# A minibinder against a DinB-like domain-containing protein

The starting design is a 68-residue minibinder that presents its first and third helices to the target, a DinB-like domain-containing protein.

Target sequence: MDFREVLKLQLEEYQCELKRLISGLTDEERRKMPSEMSHHIDFALWHATRAEDVLLNFGAKETDQLWVQDGWHERFNIPARDVGVGYSAEQVREMPSTPIELLLGYHEACREQTLDYISRVDPLELDKRCPFEALHRQLPDITKGGVLAHIVVETSQHLGQIGYIRGILRGINS

Starting design: MTVEERQAKARELIREVNARFKERNGDEPVTDPARLTEVFMEVLRDNDIPFDEAAEEALNFQLLVLGH

On binder helix 1, Gln7, Ala10, Arg11 and Ile14 gather around target Phe58, while Arg6 forms a salt bridge with target Asp64. On helix 3, Phe61 lies against target Leu55, Phe58, Gly59 and Phe132, and Leu64 against target Ala51, Val54, Val83 and Val85. The binder ends in His68, whose backbone hydrogen-bonds to target His47.

All structures and binding changes described here are computed rather than measured.

## Arginine 11 to lysine, histidine 68 to phenylalanine

Arginine 11 to lysine with histidine 68 to phenylalanine is predicted to be favorable for binding. Binder Lys11 keeps arginine's contacts with target Phe58 and Pro131 and adds a salt bridge to Glu62. Binder Phe68 loses the backbone hydrogen bond and only grazes target His47, Val85 and Glu154. Either substitution could be responsible, and both pass into the current lead.

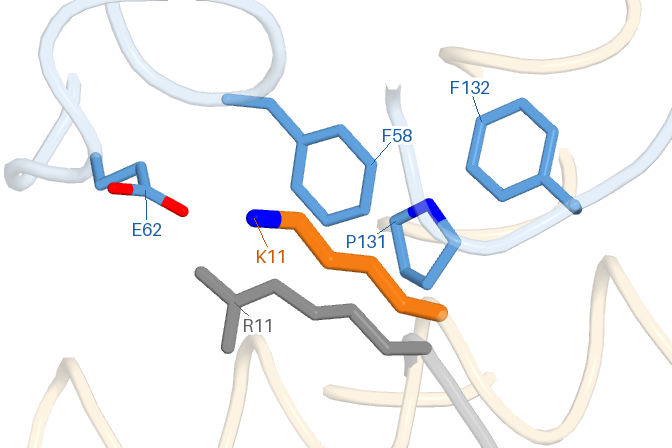
Arginine 11 to lysine, with the old side chain gray, the new one orange, and target Phe58, Glu62, Pro131 and Phe132 blue. Throughout, dashed lines are the polar contacts of just the one model drawn; the text goes by what most predictions agree on, which may be fewer bonds.

## Phenylalanine 68 to leucine

With phenylalanine 68 to leucine, the binder is expected to hold the target more loosely. Leucine brushes only target Val85, whereas the ring also reaches His47 and Glu154. Such light contacts explain little, though reach may matter. Binder Phe68 stays.

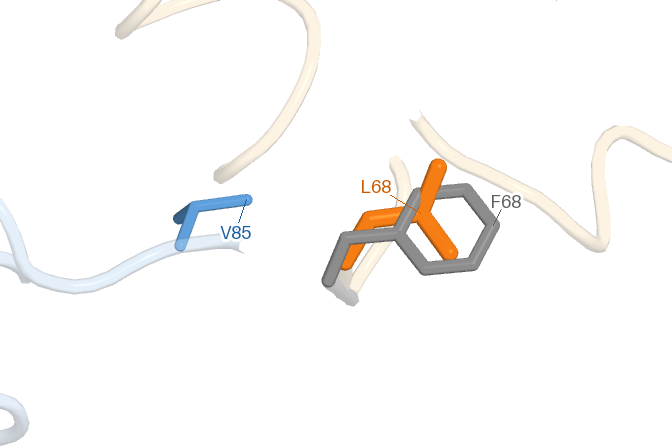
Phenylalanine 68 to leucine, beside target Val85.

## Glutamate 56 to tyrosine

Compared with the current lead, the glutamate 56 to tyrosine variant is modelled to bind tighter. On helix 3, glutamate rests against target Arg81, while tyrosine covers both Ala80 and Arg81, and binder Phe51 also joins in against that arginine. A broad ring plausibly suits this target loop, offsetting contacts lost elsewhere and the approach of binder Glu53 and Glu57 to the like-charged target Asp64. The substitution is kept.

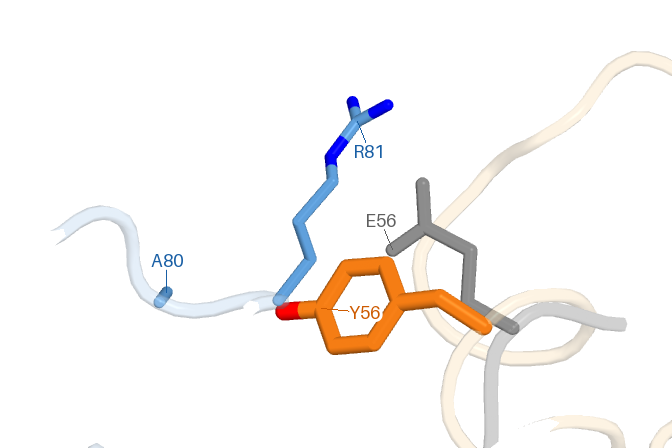
Glutamate 56 to tyrosine, beside target Ala80 and Arg81.

## Tyrosine 56 to alanine, leucine 64 to alanine

Set against the current lead, tyrosine 56 to alanine with leucine 64 to alanine gives far inferior computed binding. Binder Ala56 lets go of target Ala80. Binder Ala64 retains target Leu55 and its backbone hydrogen bond to His150, but loses Ala51, Val54 and Val83. Reduced packing is the likely cause, though the cost cannot be divided between the sites. Neither substitution is kept.

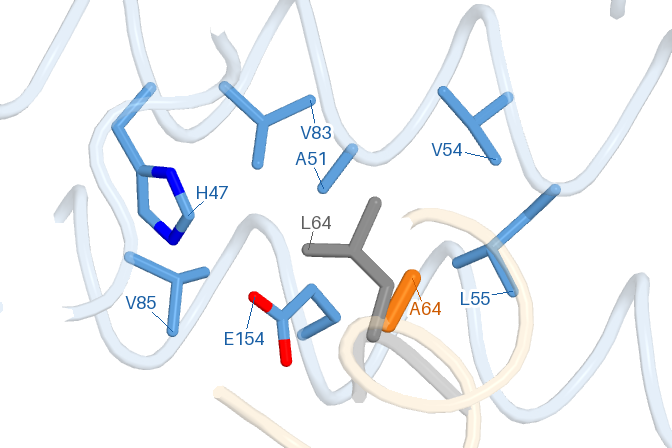
Leucine 64 to alanine, among target Ala51, Val54, Leu55 and Val83.

## Glutamine 7 to methionine, isoleucine 14 to serine, glutamate 53 to aspartate

Should glutamine 7 to methionine, isoleucine 14 to serine and glutamate 53 to aspartate be adopted, the predicted hold is much weaker. Binder Met7 trades a hydrogen bond to the backbone of target Thr63 for contact with Pro131 and Phe132, and binder Asp53 gains a salt bridge to target Arg81. However, binder Ser14 scarcely reaches target Phe132, where isoleucine lies against both Phe58 and Phe132. That lost hydrophobic cover may outweigh the gains. The current lead stands.

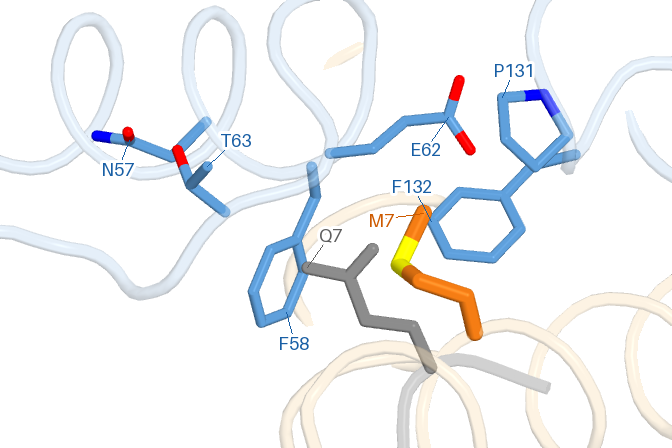
Glutamine 7 to methionine, near target Phe58, Glu62, Thr63, Pro131 and Phe132.

## Valine 3 to leucine, glutamine 7 to methionine, leucine 64 to phenylalanine

With valine 3 to leucine, glutamine 7 to methionine and leucine 64 to phenylalanine included, the binder is expected to outbind the current lead. Binder Phe64 keeps leucine's contacts and extends to target His47 and Arg50, apparently filling the site more fully. Binder Met7 again reaches target Pro131 and Phe132, while binder Leu3 keeps target Thr63 but leaves Asp64. The salt bridge from binder Lys11 is lost.

All three substitutions are carried forward, with none isolated as the cause. Methionine's presence in both a loss and a gain shows how little a combined trial says about one member.

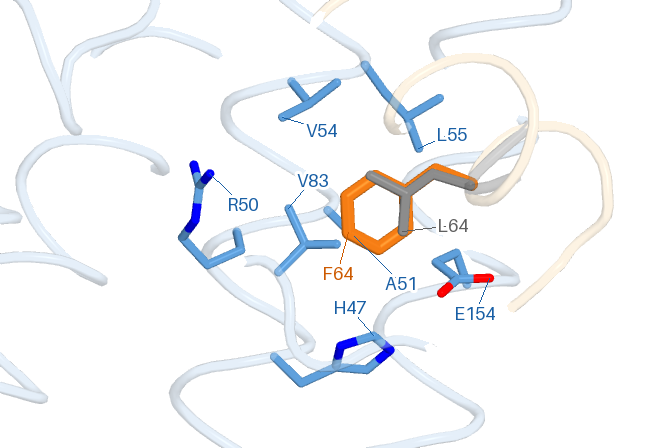
Leucine 64 to phenylalanine, among target His47, Arg50, Ala51, Val54, Leu55 and Val83.

## Phenylalanine 61 to tryptophan

Phenylalanine 61 to tryptophan has essentially no predicted effect on binding. The larger ring gives up target Val54 and gains Val147, keeping Leu55, Phe58, Gly59, Cys130 and Phe132. The site seems to accept extra bulk without rewarding it, and binder Phe61 remains.

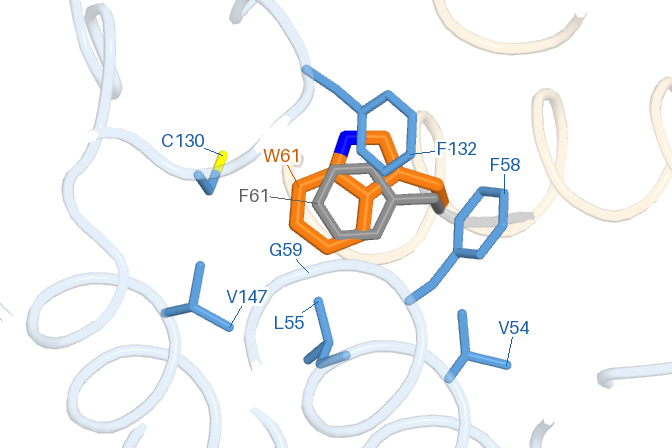
Phenylalanine 61 to tryptophan, among target Val54, Leu55, Phe58, Phe132 and Val147.

## Aspartate 27 to glutamate, valine 65 to glycine, phenylalanine 68 to glutamate

Given aspartate 27 to glutamate, valine 65 to glycine and phenylalanine 68 to glutamate, the design is modelled to bind far more loosely. Binder loop residue 27 loses its faint touch on target His136, and binder Gly65 loses the backbone hydrogen bond to target His150. Binder Glu68 only skims the surface, whereas Phe68 in the current lead rests on target Val85 and bonds through its backbone to His47. Glycine may fray helix 3, and a carboxylate is a poor partner for valine. All three are dropped.

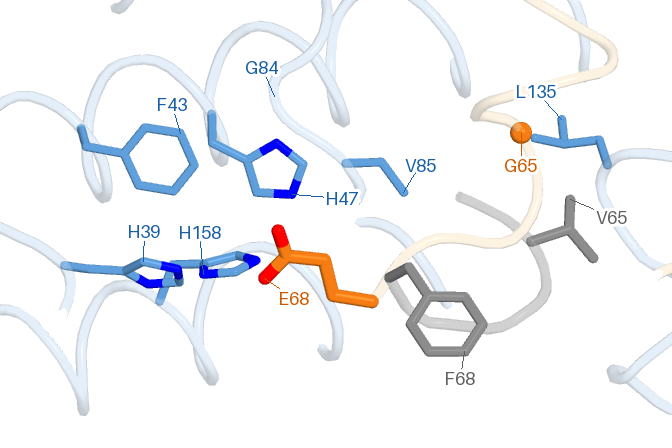
Phenylalanine 68 to glutamate and valine 65 to glycine, with target His47, Val85, Leu135 and His158.

## Phenylalanine 64 to proline

Relative to the current lead, the phenylalanine 64 to proline variant is predicted to bind far more weakly. Phenylalanine fills a broad site and hydrogen-bonds through its backbone to target His150, but the variant cannot be placed reliably, so its contacts are unknown. Proline lacks an amide hydrogen and probably distorts helix 3 as well as removing the ring. It is not kept.

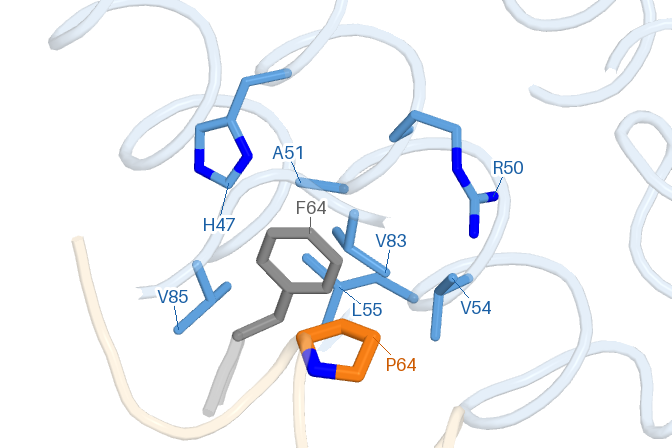
Phenylalanine 64 to proline, with target His47, Arg50, Ala51, Val54, Leu55 and Val83.

## Methionine 7 to arginine, phenylalanine 64 to leucine, valine 65 to alanine

When methionine 7 to arginine, phenylalanine 64 to leucine and valine 65 to alanine are set against the current lead, computed binding is practically indistinguishable. Binder Arg7 leaves target Pro131 but gains a salt bridge to Glu62 and a hydrogen bond to the Phe58 backbone. Binder Leu64 loses target His47 and Arg50, and binder Ala65 loses the backbone bond to target His150. Gains and losses may cancel, and the current lead is unchanged.

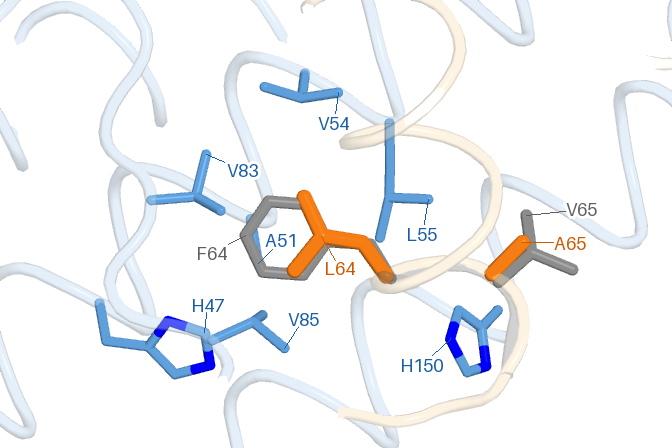
Phenylalanine 64 to leucine and valine 65 to alanine, with target His47, Val54, Leu55 and His150.

## Phenylalanine 61 to serine

If phenylalanine 61 to serine is adopted, the target is expected to be held much more weakly. Serine still meets target Phe58 and Phe132 but loses Val54, Leu55, Gly59 and Cys130. Binder Met7, Ala10 and Lys11 also lose target Phe132, suggesting that the ring both fills a hydrophobic hollow and supports the packing of helix 1. Serine is set aside.

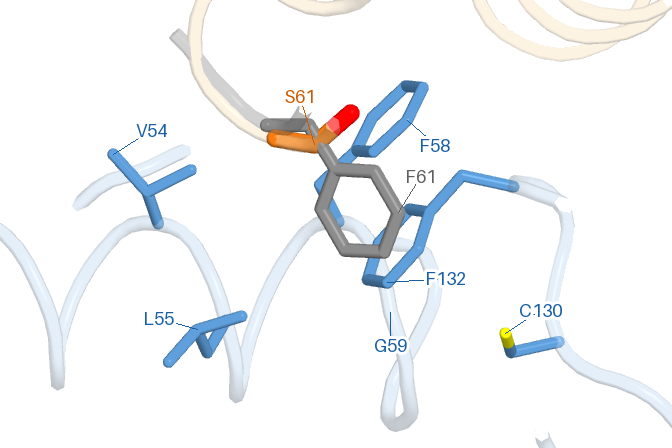
Phenylalanine 61 to serine, among target Val54, Leu55, Phe58, Cys130 and Phe132.

## Phenylalanine 61 to methionine

Carrying phenylalanine 61 to methionine, the binder is predicted to underperform the current lead. Methionine preserves the ring's contacts except target Cys130, and costs less than serine. Hydrophobic bulk appears to do part of the job, with a flat, rigid ring doing it better. Binder Phe61 stays.

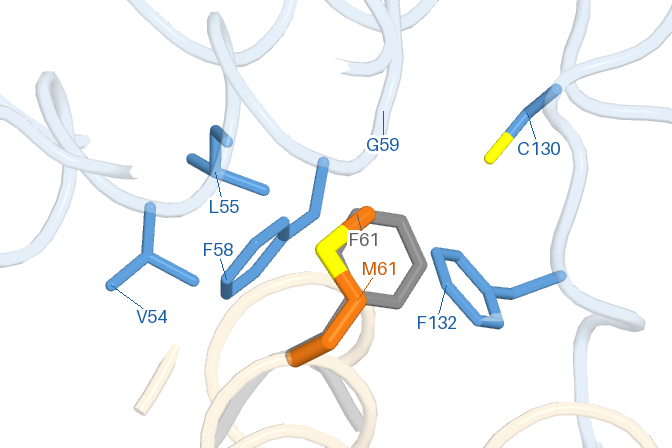
Phenylalanine 61 to methionine, among target Val54, Leu55, Phe58, Cys130 and Phe132.

## Phenylalanine 68 to asparagine

Phenylalanine 68 to asparagine is computed to be unfavorable for binding. Both residues lie against target Val85 and make the backbone hydrogen bond to His47, so local contacts do not explain the result. Some distant contacts lapse, including that between binder Glu28 and target His136. The phenylalanine is retained.

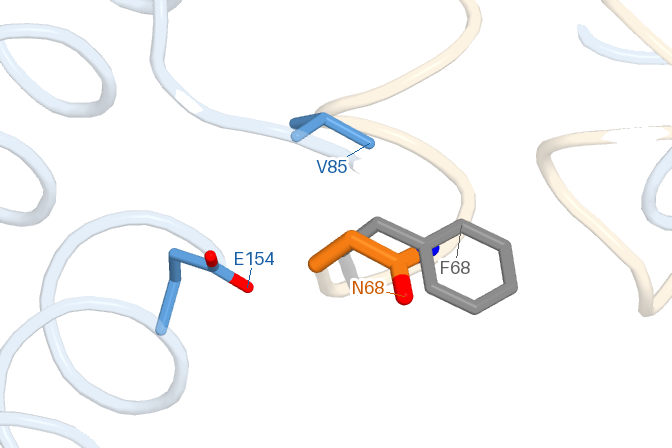
Phenylalanine 68 to asparagine, near target Val85 and Glu154.

## Lysine 11 to isoleucine, valine 30 to histidine, leucine 63 to tryptophan

With lysine 11 to isoleucine, valine 30 to histidine and leucine 63 to tryptophan, the modelled grip is looser. Binder Ile11 keeps target Pro131 and Phe132, and binder Trp63 adds target Val83 to Val85. Binder His30, in a loop, no longer brushes target His136, and binder Phe21 loses target Leu135. These small shifts identify no clear cause, and none of the substitutions is kept.

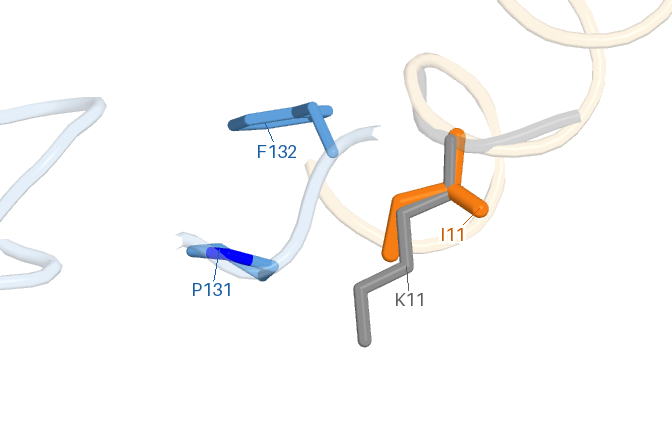
Lysine 11 to isoleucine, beside target Pro131 and Phe132.

## Isoleucine 14 to aspartate, tyrosine 56 to glutamine, glutamate 57 to aspartate

Against the current lead, the variant combining isoleucine 14 to aspartate, tyrosine 56 to glutamine and glutamate 57 to aspartate is predicted to bind more weakly. Binder Asp14 gains a hydrogen bond to the backbone of target Glu133, and binder Asp57 gains one to target Gln65 plus a salt bridge to Arg81. Yet binder Gln56 loses target Ala80, and a charge replaces isoleucine beside target Phe132. The new polar bonds may not repay the cost of shedding water and losing packing. The current lead stands.

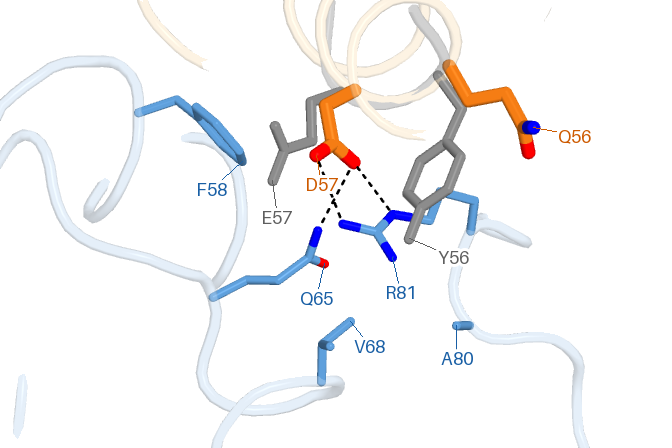
Glutamate 57 to aspartate and tyrosine 56 to glutamine, with target Phe58, Gln65, Ala80 and Arg81.

## The resulting design and what the target favors

The best design overall carries Leu3, Met7, Lys11, Tyr56, Phe64 and Phe68. It is predicted to bind far better than the starting design, with a confidently modelled interface.

Final design: MTLEERMAKAKELIREVNARFKERNGDEPVTDPARLTEVFMEVLRDNDIPFDEAAYEALNFQLFVLGF

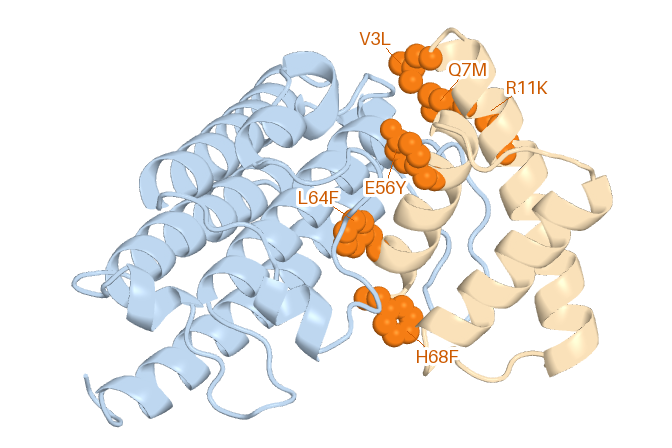
The final complex, with the target pale blue, the binder pale orange and side chains that differ from the start as orange spheres.

The predictions favor a hydrophobic, largely aromatic face on binder helix 3. Position 61 does best with phenylalanine or tryptophan against target Leu55, Phe58 and Phe132. Binder position 64 suits phenylalanine or leucine, position 56 tyrosine over target Ala80 and Arg81, and terminal position 68 phenylalanine rather than leucine or asparagine. On helix 1, where the evidence comes only from combined substitutions, methionine or arginine appears suitable at position 7 and isoleucine at 14.

The predictions disfavor small side chains at binder positions 61 and 64, proline at 64 and, less certainly, glycine at 65 or polar residues at 14. They generally favor preserving hydrophobic packing over trading it for additional salt bridges.